Biochemist: The target is a globin from a bacterium of the Terrabacteria group. The site is a helical surface and a neighbouring loop near its C-terminus, and the binder is a 72-residue minibinder.

Target: MGEEKQIPNLYEWAGGEATFQNLTATFYGKVLDDPLLRPLFIGMAQEHPKRVAWCLSEVFGGPKNYTEQRGGHRHLLEEHLHRHLSEQQRARWVSLLMETADEIGMPADPEFRAAFVSYIEWGSRIALSVSQPGVEIGEDLDPMPSWDWIVKPSVE

Starting binder: MEEYDFSGLSKSLREYLERLIRRIENKDFPYSEKKLFVLMGLAREFERMKKPDLARFVFEILRKAMEYRRRR

Computed backbone of the complex, before any changes:
């Protein structure tokens, strides 16, 4: 055991389960009113916002509910197969999610926001890539992505 | 002389930026995909904080790092 970290992980810093559930519930409400995104999500399961909140929570260091309840990384990728997402849709999804983060009052410190949006940009580009025609998901997958502080906030 | 507006930035973030400046001066660009997305996130955040000079600085680093990756 080396030095113990006194800084909460990104999940805890954001406010835990309640914050991520609020984020995705609010966000997908806005998605269904967005002309570009609505066609992609009009038929989504009622549980979709909850599942996305589980995924984001797990990625940022929270409980592994997505792995335990939905099948982990393979299932995450499989949800994007054959969707034929466009870059315009990806970019709008990201911008609307970040607007929602502001609306619900997620922490505004630059260390958190930079780490949060950096994952969202990275993860959404993987989703875009997997959604293209002819993509197959192999047998040897990496674990669920894990994202941590890149520049830790000062606790002075 | 370039003067960046560091007001409101934590000590940790200022130290990170200073290290990044030194790396760029030595042509030691961050090449990993995740580090490129970190730079993208920082630039977006500096725009939101209304620090356009810092945002432009980080965006230029990001552009140079992406060009360097393409050449490899």

Structural biologist: All structures and binding effects here are computed, not measured. Residues numbered above 100 are the target's; the rest are the binder's. The binder's second helix lies along the target from P110 to R125, while its first reaches V151 in the loop. Each mutant is made from and compared with the template, the best design so far.

Biochemist: If V38Y/E45F/K64R were made, would binding suffer?

Structural biologist: No, predicted binding improves, and this becomes the template. In the second helix, V38 met only I150; tyrosine also reaches A114, A115 and V151, bridging the target's helix and loop. F45 keeps P110 and R113 and adds D109, while third-helix R64 makes no lasting contact. The bridge plausibly helps, though no edit is isolated.

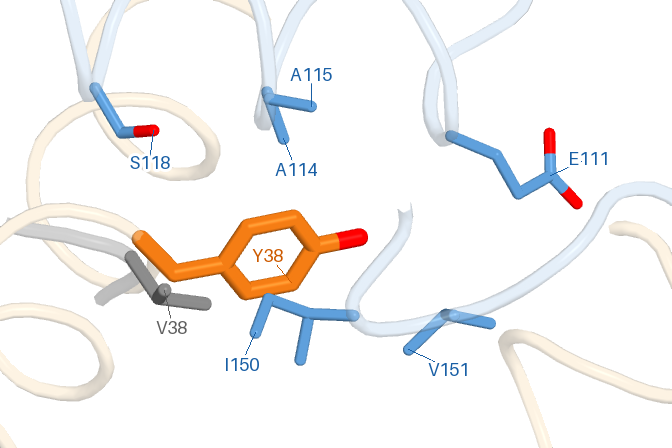
V38Y beside A114, A115, I150 and V151, with the old side chain gray, the new orange and target residues blue. Each close-up shows one of several predicted models, with close polar atoms joined by dashes; some don't hold up in repeat predictions, and the text doesn't count them.

Biochemist: Is F37M/Y38T/L42Q likely to be harmful?

Structural biologist: Yes, likely very harmful, with no reliable pose. F37 lay against S118, E121, W122 and R125, and L42 against A114. Removing two rings and a leucine probably strips away too much nonpolar surface.

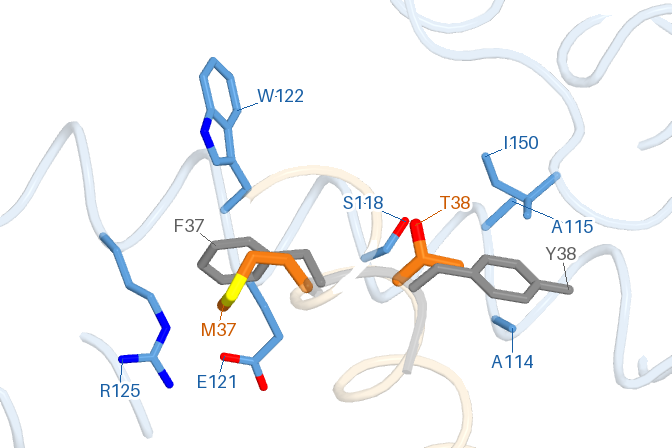
Y38T and F37M overlaid on the template's pose, near A114, W122 and I150.

Biochemist: How would Y16F/D28N/Y38I change the interaction?

Structural biologist: It is predicted to weaken it greatly, leaving the placement uncertain. First-helix Y16 touched V151, and loop residue D28 had no steady partner. Isoleucine may be too short to replace the tyrosine bridge.

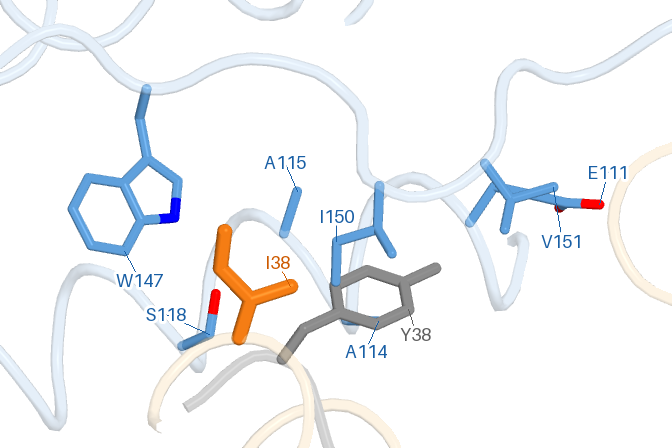
Y38I near A114, A115, I150 and V151.

Biochemist: Is binding diminished in K34F/Y38L?

Structural biologist: Yes, sharply in the prediction, with no dependable pose. Phenylalanine cannot make K34's hydrogen bond to the S146 backbone, and leucine lacks Y38's reach. Either could matter.

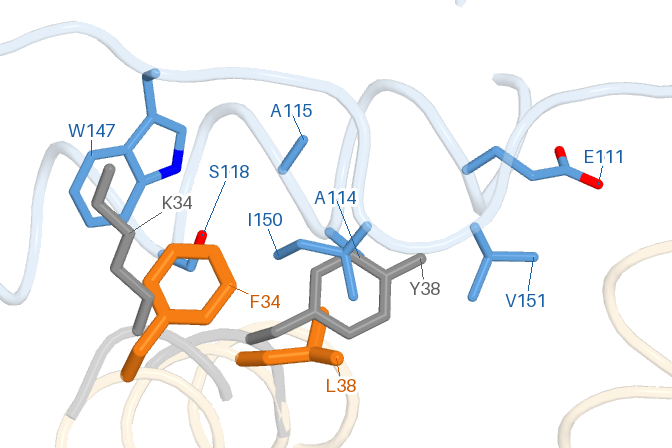
Y38L and K34F near A115, W147 and I150.

Biochemist: With L13M/E33Q/F37Y, would binding suffer?

Structural biologist: No, it should hold about steady, and the template stays. M13 adds E111 and V151 to leucine's contact with P110, while Q33 loses the hydrogen bond to W122. Y37 keeps phenylalanine's partners, suggesting either ring fits.

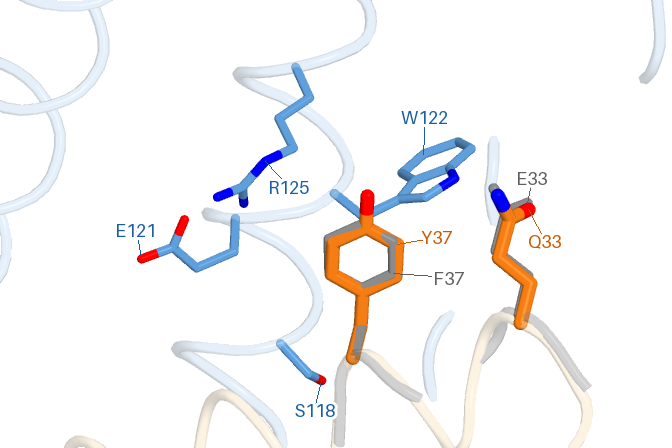
F37Y and E33Q near S118, E121, W122 and R125.

Biochemist: Is E33M/K34S/F37Y likely to hurt?

Structural biologist: Yes, likely severely; no convincing pose emerges. Y37 was just tolerated, so suspicion falls on M33, which cannot match glutamate's hydrogen bond to W122, and S34, probably too short to cover W147.

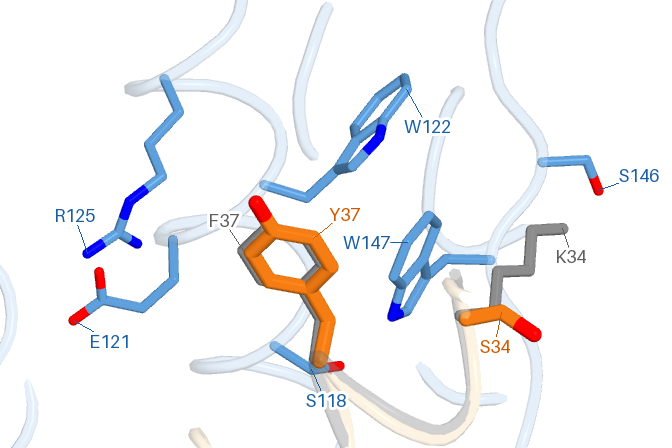
F37Y and K34S near W122, S146 and W147.

Biochemist: What would Y16L/G41E/F45M do to the interaction?

Structural biologist: It would weaken it greatly, by prediction. L16 still meets V151, but M45 loses D109. E41 presses on A114, V117 and S118, which glycine only grazed, and brings a negative charge near E121. Repulsion may contribute, and S12's hydrogen bonds to S154 also go.

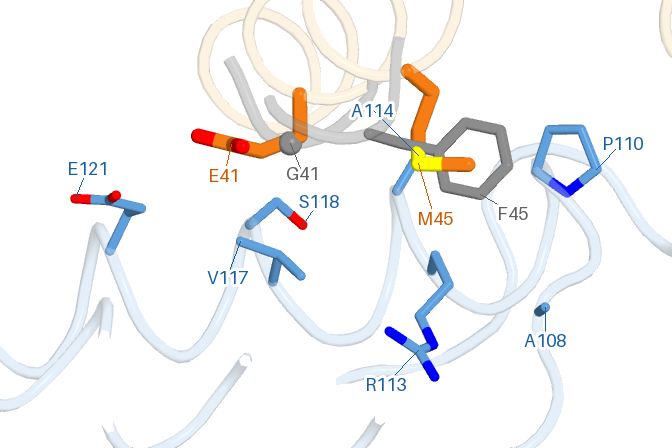
G41E and F45M near P110, R113, V117 and E121.

Biochemist: Does K34F/G41N/R44P diminish binding?

Structural biologist: Yes, modelled binding falls steeply, without a trustworthy pose. Proline removes R44's salt bridge to E121 and probably disrupts the second helix. F34 also gives up the bond to S146, and N41 may crowd a tight spot.

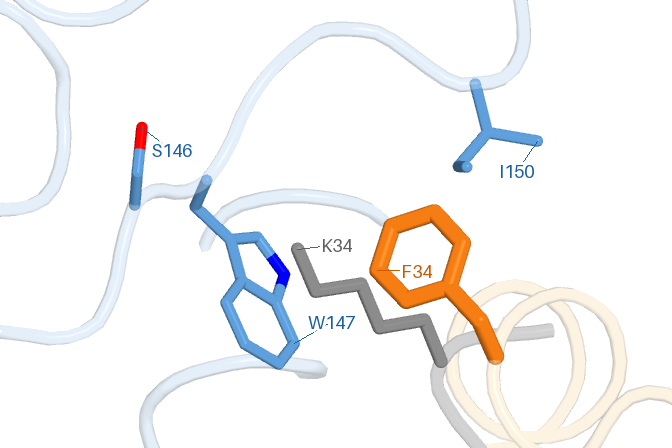
K34F overlaid on the template's pose, near S146, W147 and I150.

Biochemist: If we made S12P/G41A, would binding suffer?

Structural biologist: No, it is expected to improve, and both edits carry forward. P12 gives up serine's hydrogen bonds to K152 and S154 and only brushes the loop, but proline can suit a helix's start. A41 settles against A114, V117 and S118; its methyl plausibly fills a small gap and steadies the helix.

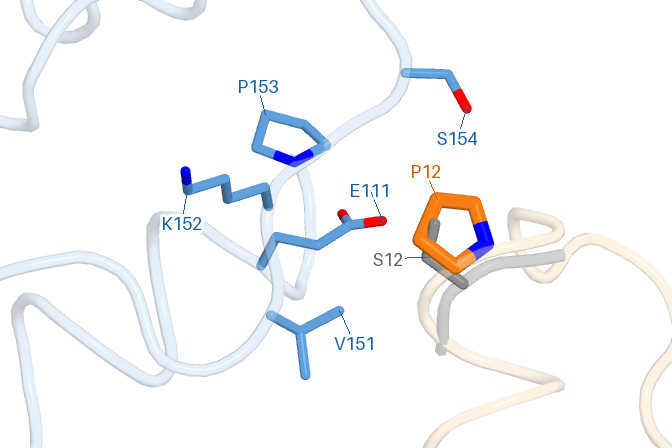
S12P beside V151, K152, P153 and S154.

Biochemist: Is L13E/Y38K/A41Y likely to be harmful?

Structural biologist: Yes, likely very harmful, and the pose is unresolved. Charges replace the side chains covering P110 and the nonpolar patch around I150, while tyrosine probably overfills alanine's space.

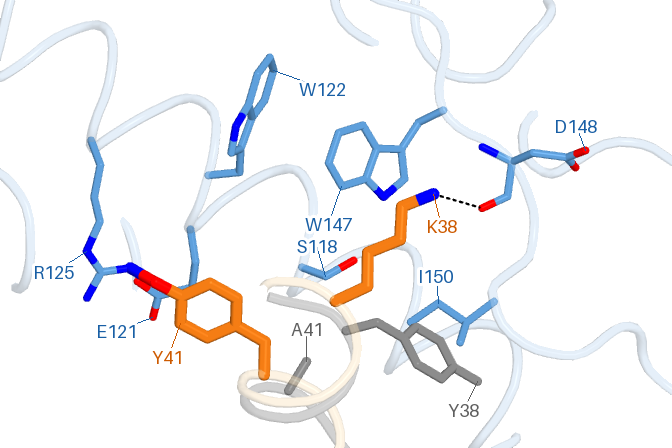
Y38K and A41Y near S118, W122, W147 and I150.

Biochemist: How would E18N/S32P/K35E affect the interaction?

Structural biologist: It is predicted to strengthen it, giving a new template. The contacts don't explain why: N18 and P32 have no steady partners, E35 just skims I150, and E33's packing on W122 fades.

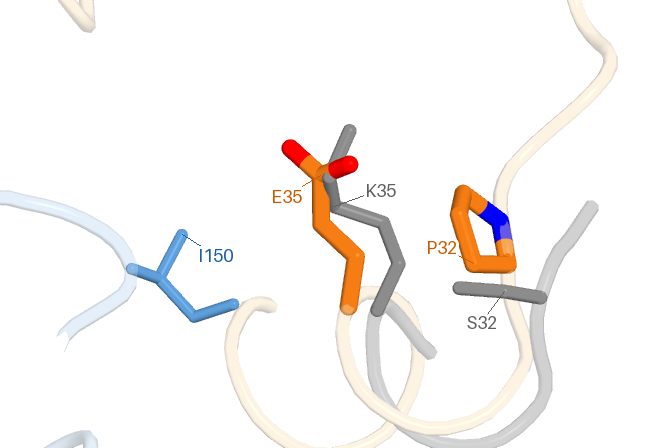
K35E and S32P with the target's I150.

Biochemist: Is binding diminished in Y16W/E33S/L42R?

Structural biologist: Yes, computed binding drops heavily. W16 keeps I150 and V151, S33 leaves W122, and R42 adds P110 to A114. The larger side chains may nudge the binder aside, since S10 loses its hydrogen bond to E111 and L13 moves from P110 to V151.

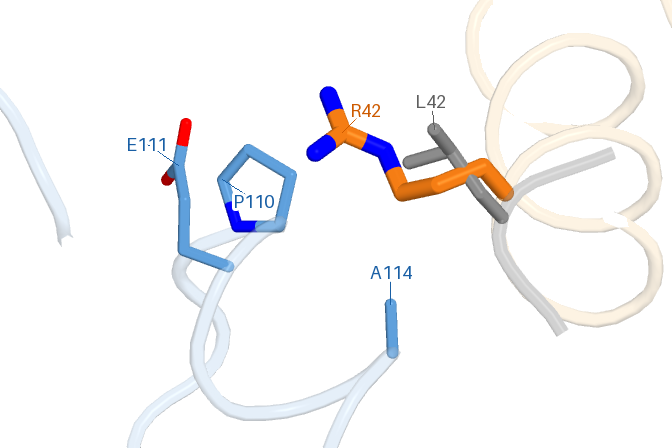
L42R near P110, E111 and A114.

Biochemist: Would binding suffer with L13M/M40Q?

Structural biologist: No, the prediction is about level, so the template stands. M13 again adds E111 and V151, while Q40 trades packing on E121 for a glancing touch on R125. Extra contacts need not bring a gain.

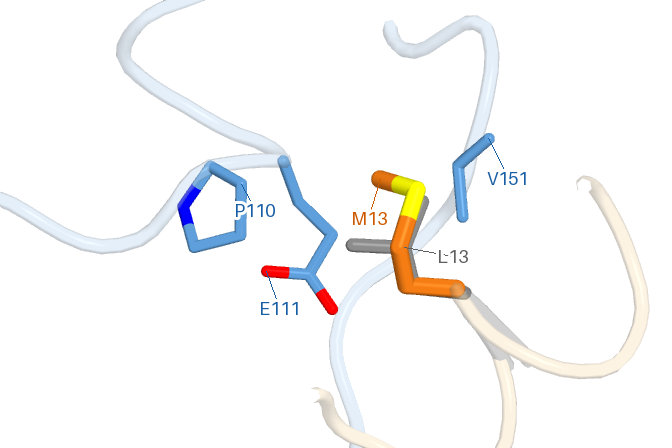
L13M near P110, E111 and V151.

Biochemist: Is L13I/E35R/F45N likely to do harm?

Structural biologist: Yes, likely a great deal. I13 leaves P110 for E111 and V151, and N45 only grazes P110, where phenylalanine packed. R35 rests on I150, but uncovering P110 from both sides may outweigh that.

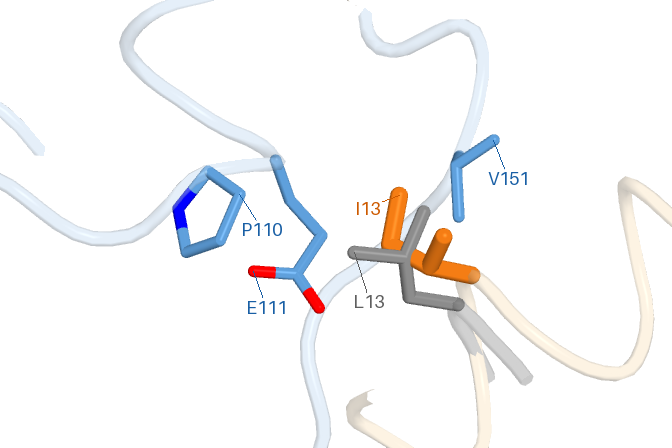
L13I near P110, E111 and V151.

Biochemist: How would S10H/F37I/Y38L change the interaction?

Structural biologist: It should weaken it drastically, with no credible pose. The serine that bonded to E111 goes, along with both central rings. Aliphatic side chains probably cannot cover the same surface.

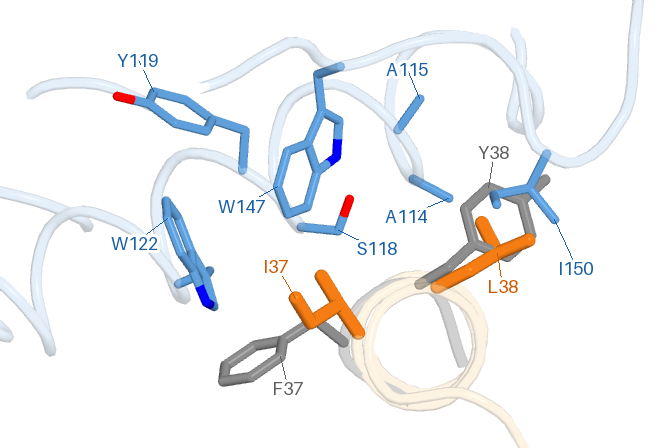
Y38L and F37I overlaid on the template's pose, near A115, W122 and I150.

Biochemist: Is binding diminished in K34Q/F45E/R72Q?

Structural biologist: No, it is enhanced in the model, and this becomes the template. Q34 keeps W147 without bonding to S146, so that bond looks dispensable. The restored E45 forms a salt bridge with R113, a plausible gain, while M49 takes over packing on P110. Terminal Q72 has no steady contact.

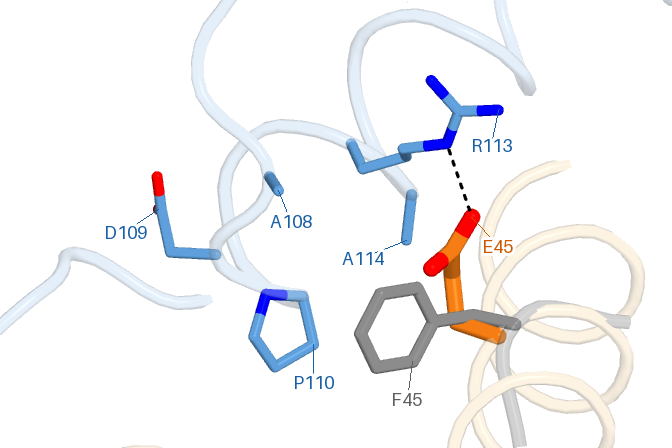
F45E near D109, P110 and R113.

Biochemist: If K11R/E35L/E45Y were made, would binding suffer?

Structural biologist: Yes, predicted binding suffers badly. Neither R11 nor L35 engages the target. Y45 packs on P110 and R113 and hydrogen-bonds to the A108 backbone, but forfeits the salt bridge. R19 now pairs with E111, yet S10, P12 and L13 lose contacts, suggesting a displaced first helix.

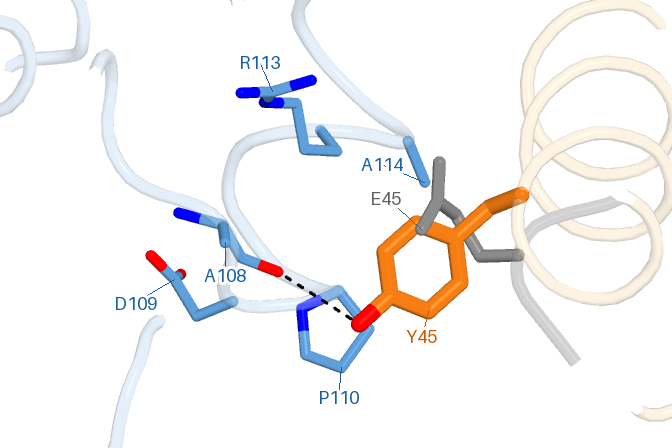
E45Y near A108, P110 and R113.

Biochemist: Is L13A/Y16L likely to be harmful?

Structural biologist: Yes, likely harmful. A13 no longer reaches P110 or E111, and L16 keeps V151 but loses I150. The binder shifts, bringing R19, R23 and F29 onto the target's loop, so the larger pair probably helps hold it in place.

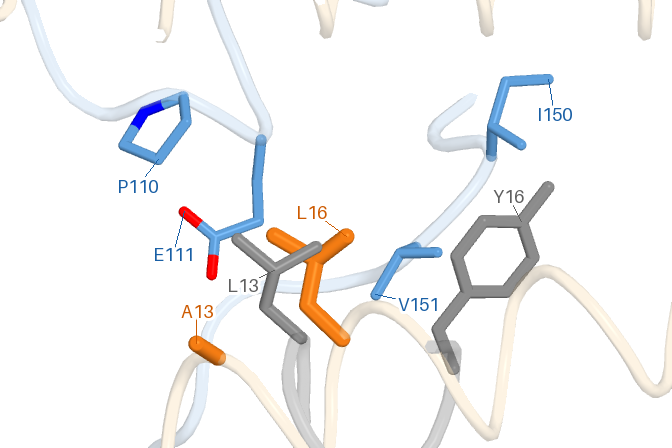
Y16L and L13A near P110, E111, I150 and V151.

Biochemist: What would S10N/F37H/A41R do to the interaction?

Structural biologist: It is expected to weaken it severely, leaving no reliable pose. Histidine is smaller and more polar than the ring that lay on W122, and arginine probably cannot fit against V117. N10 may also disturb the bond to E111.

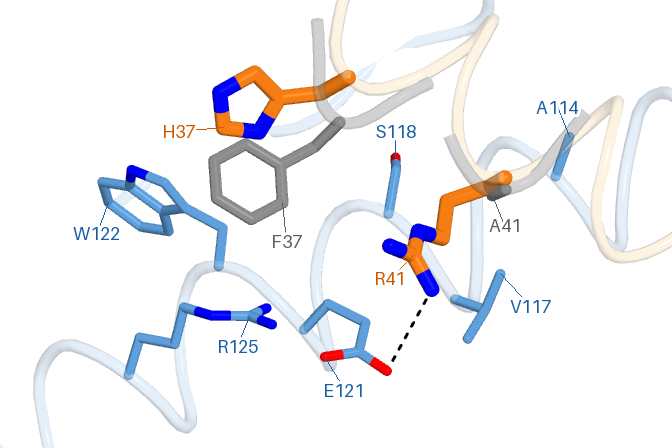
A41R and F37H near V117, S118, E121 and W122.

Biochemist: Which design is best overall, and what does this target want?

Structural biologist: The template that took in K34Q/F45E/R72Q, with a confidently modelled interface and far better predicted binding than the start. It also carries S12P, E18N, S32P, K35E, V38Y, G41A and K64R.

Final binder: MEEYDFSGLSKPLREYLNRLIRRIENKDFPYPEQELFYLMALAREFERMKKPDLARFVFEILRRAMEYRRRQ

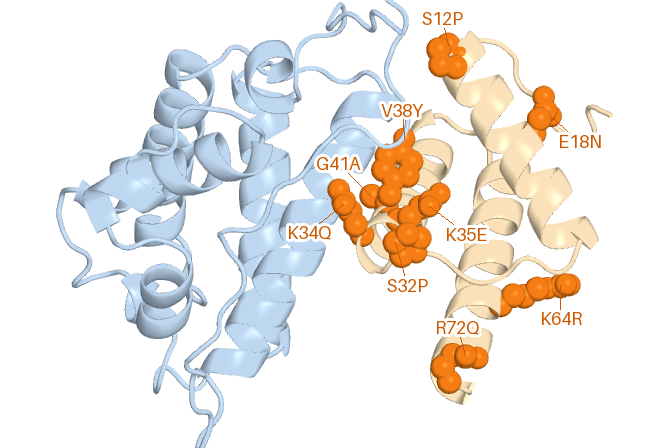
The final complex, with the target pale blue, the binder pale orange and side chains changed from the start as orange spheres.

Structural biologist: Since edits came in groups, individual roles are inferred. The predictions favor two central rings: phenylalanine or tyrosine at 37 against W122, and tyrosine at 38 spanning A114 and A115 to I150 and V151. Beside them they favor small A41, nonpolar L42, and glutamine or lysine at 34 over W147. Leucine or methionine at 13 covers P110, and Y16 meets the loop. The polar partners are S10 for E111, R44 for E121 and E45 for R113. They disfavor replacing the central rings with aliphatic or polar side chains, putting bulk or charge at 41, shrinking 13 and 16 together, and placing proline in the middle of the second helix.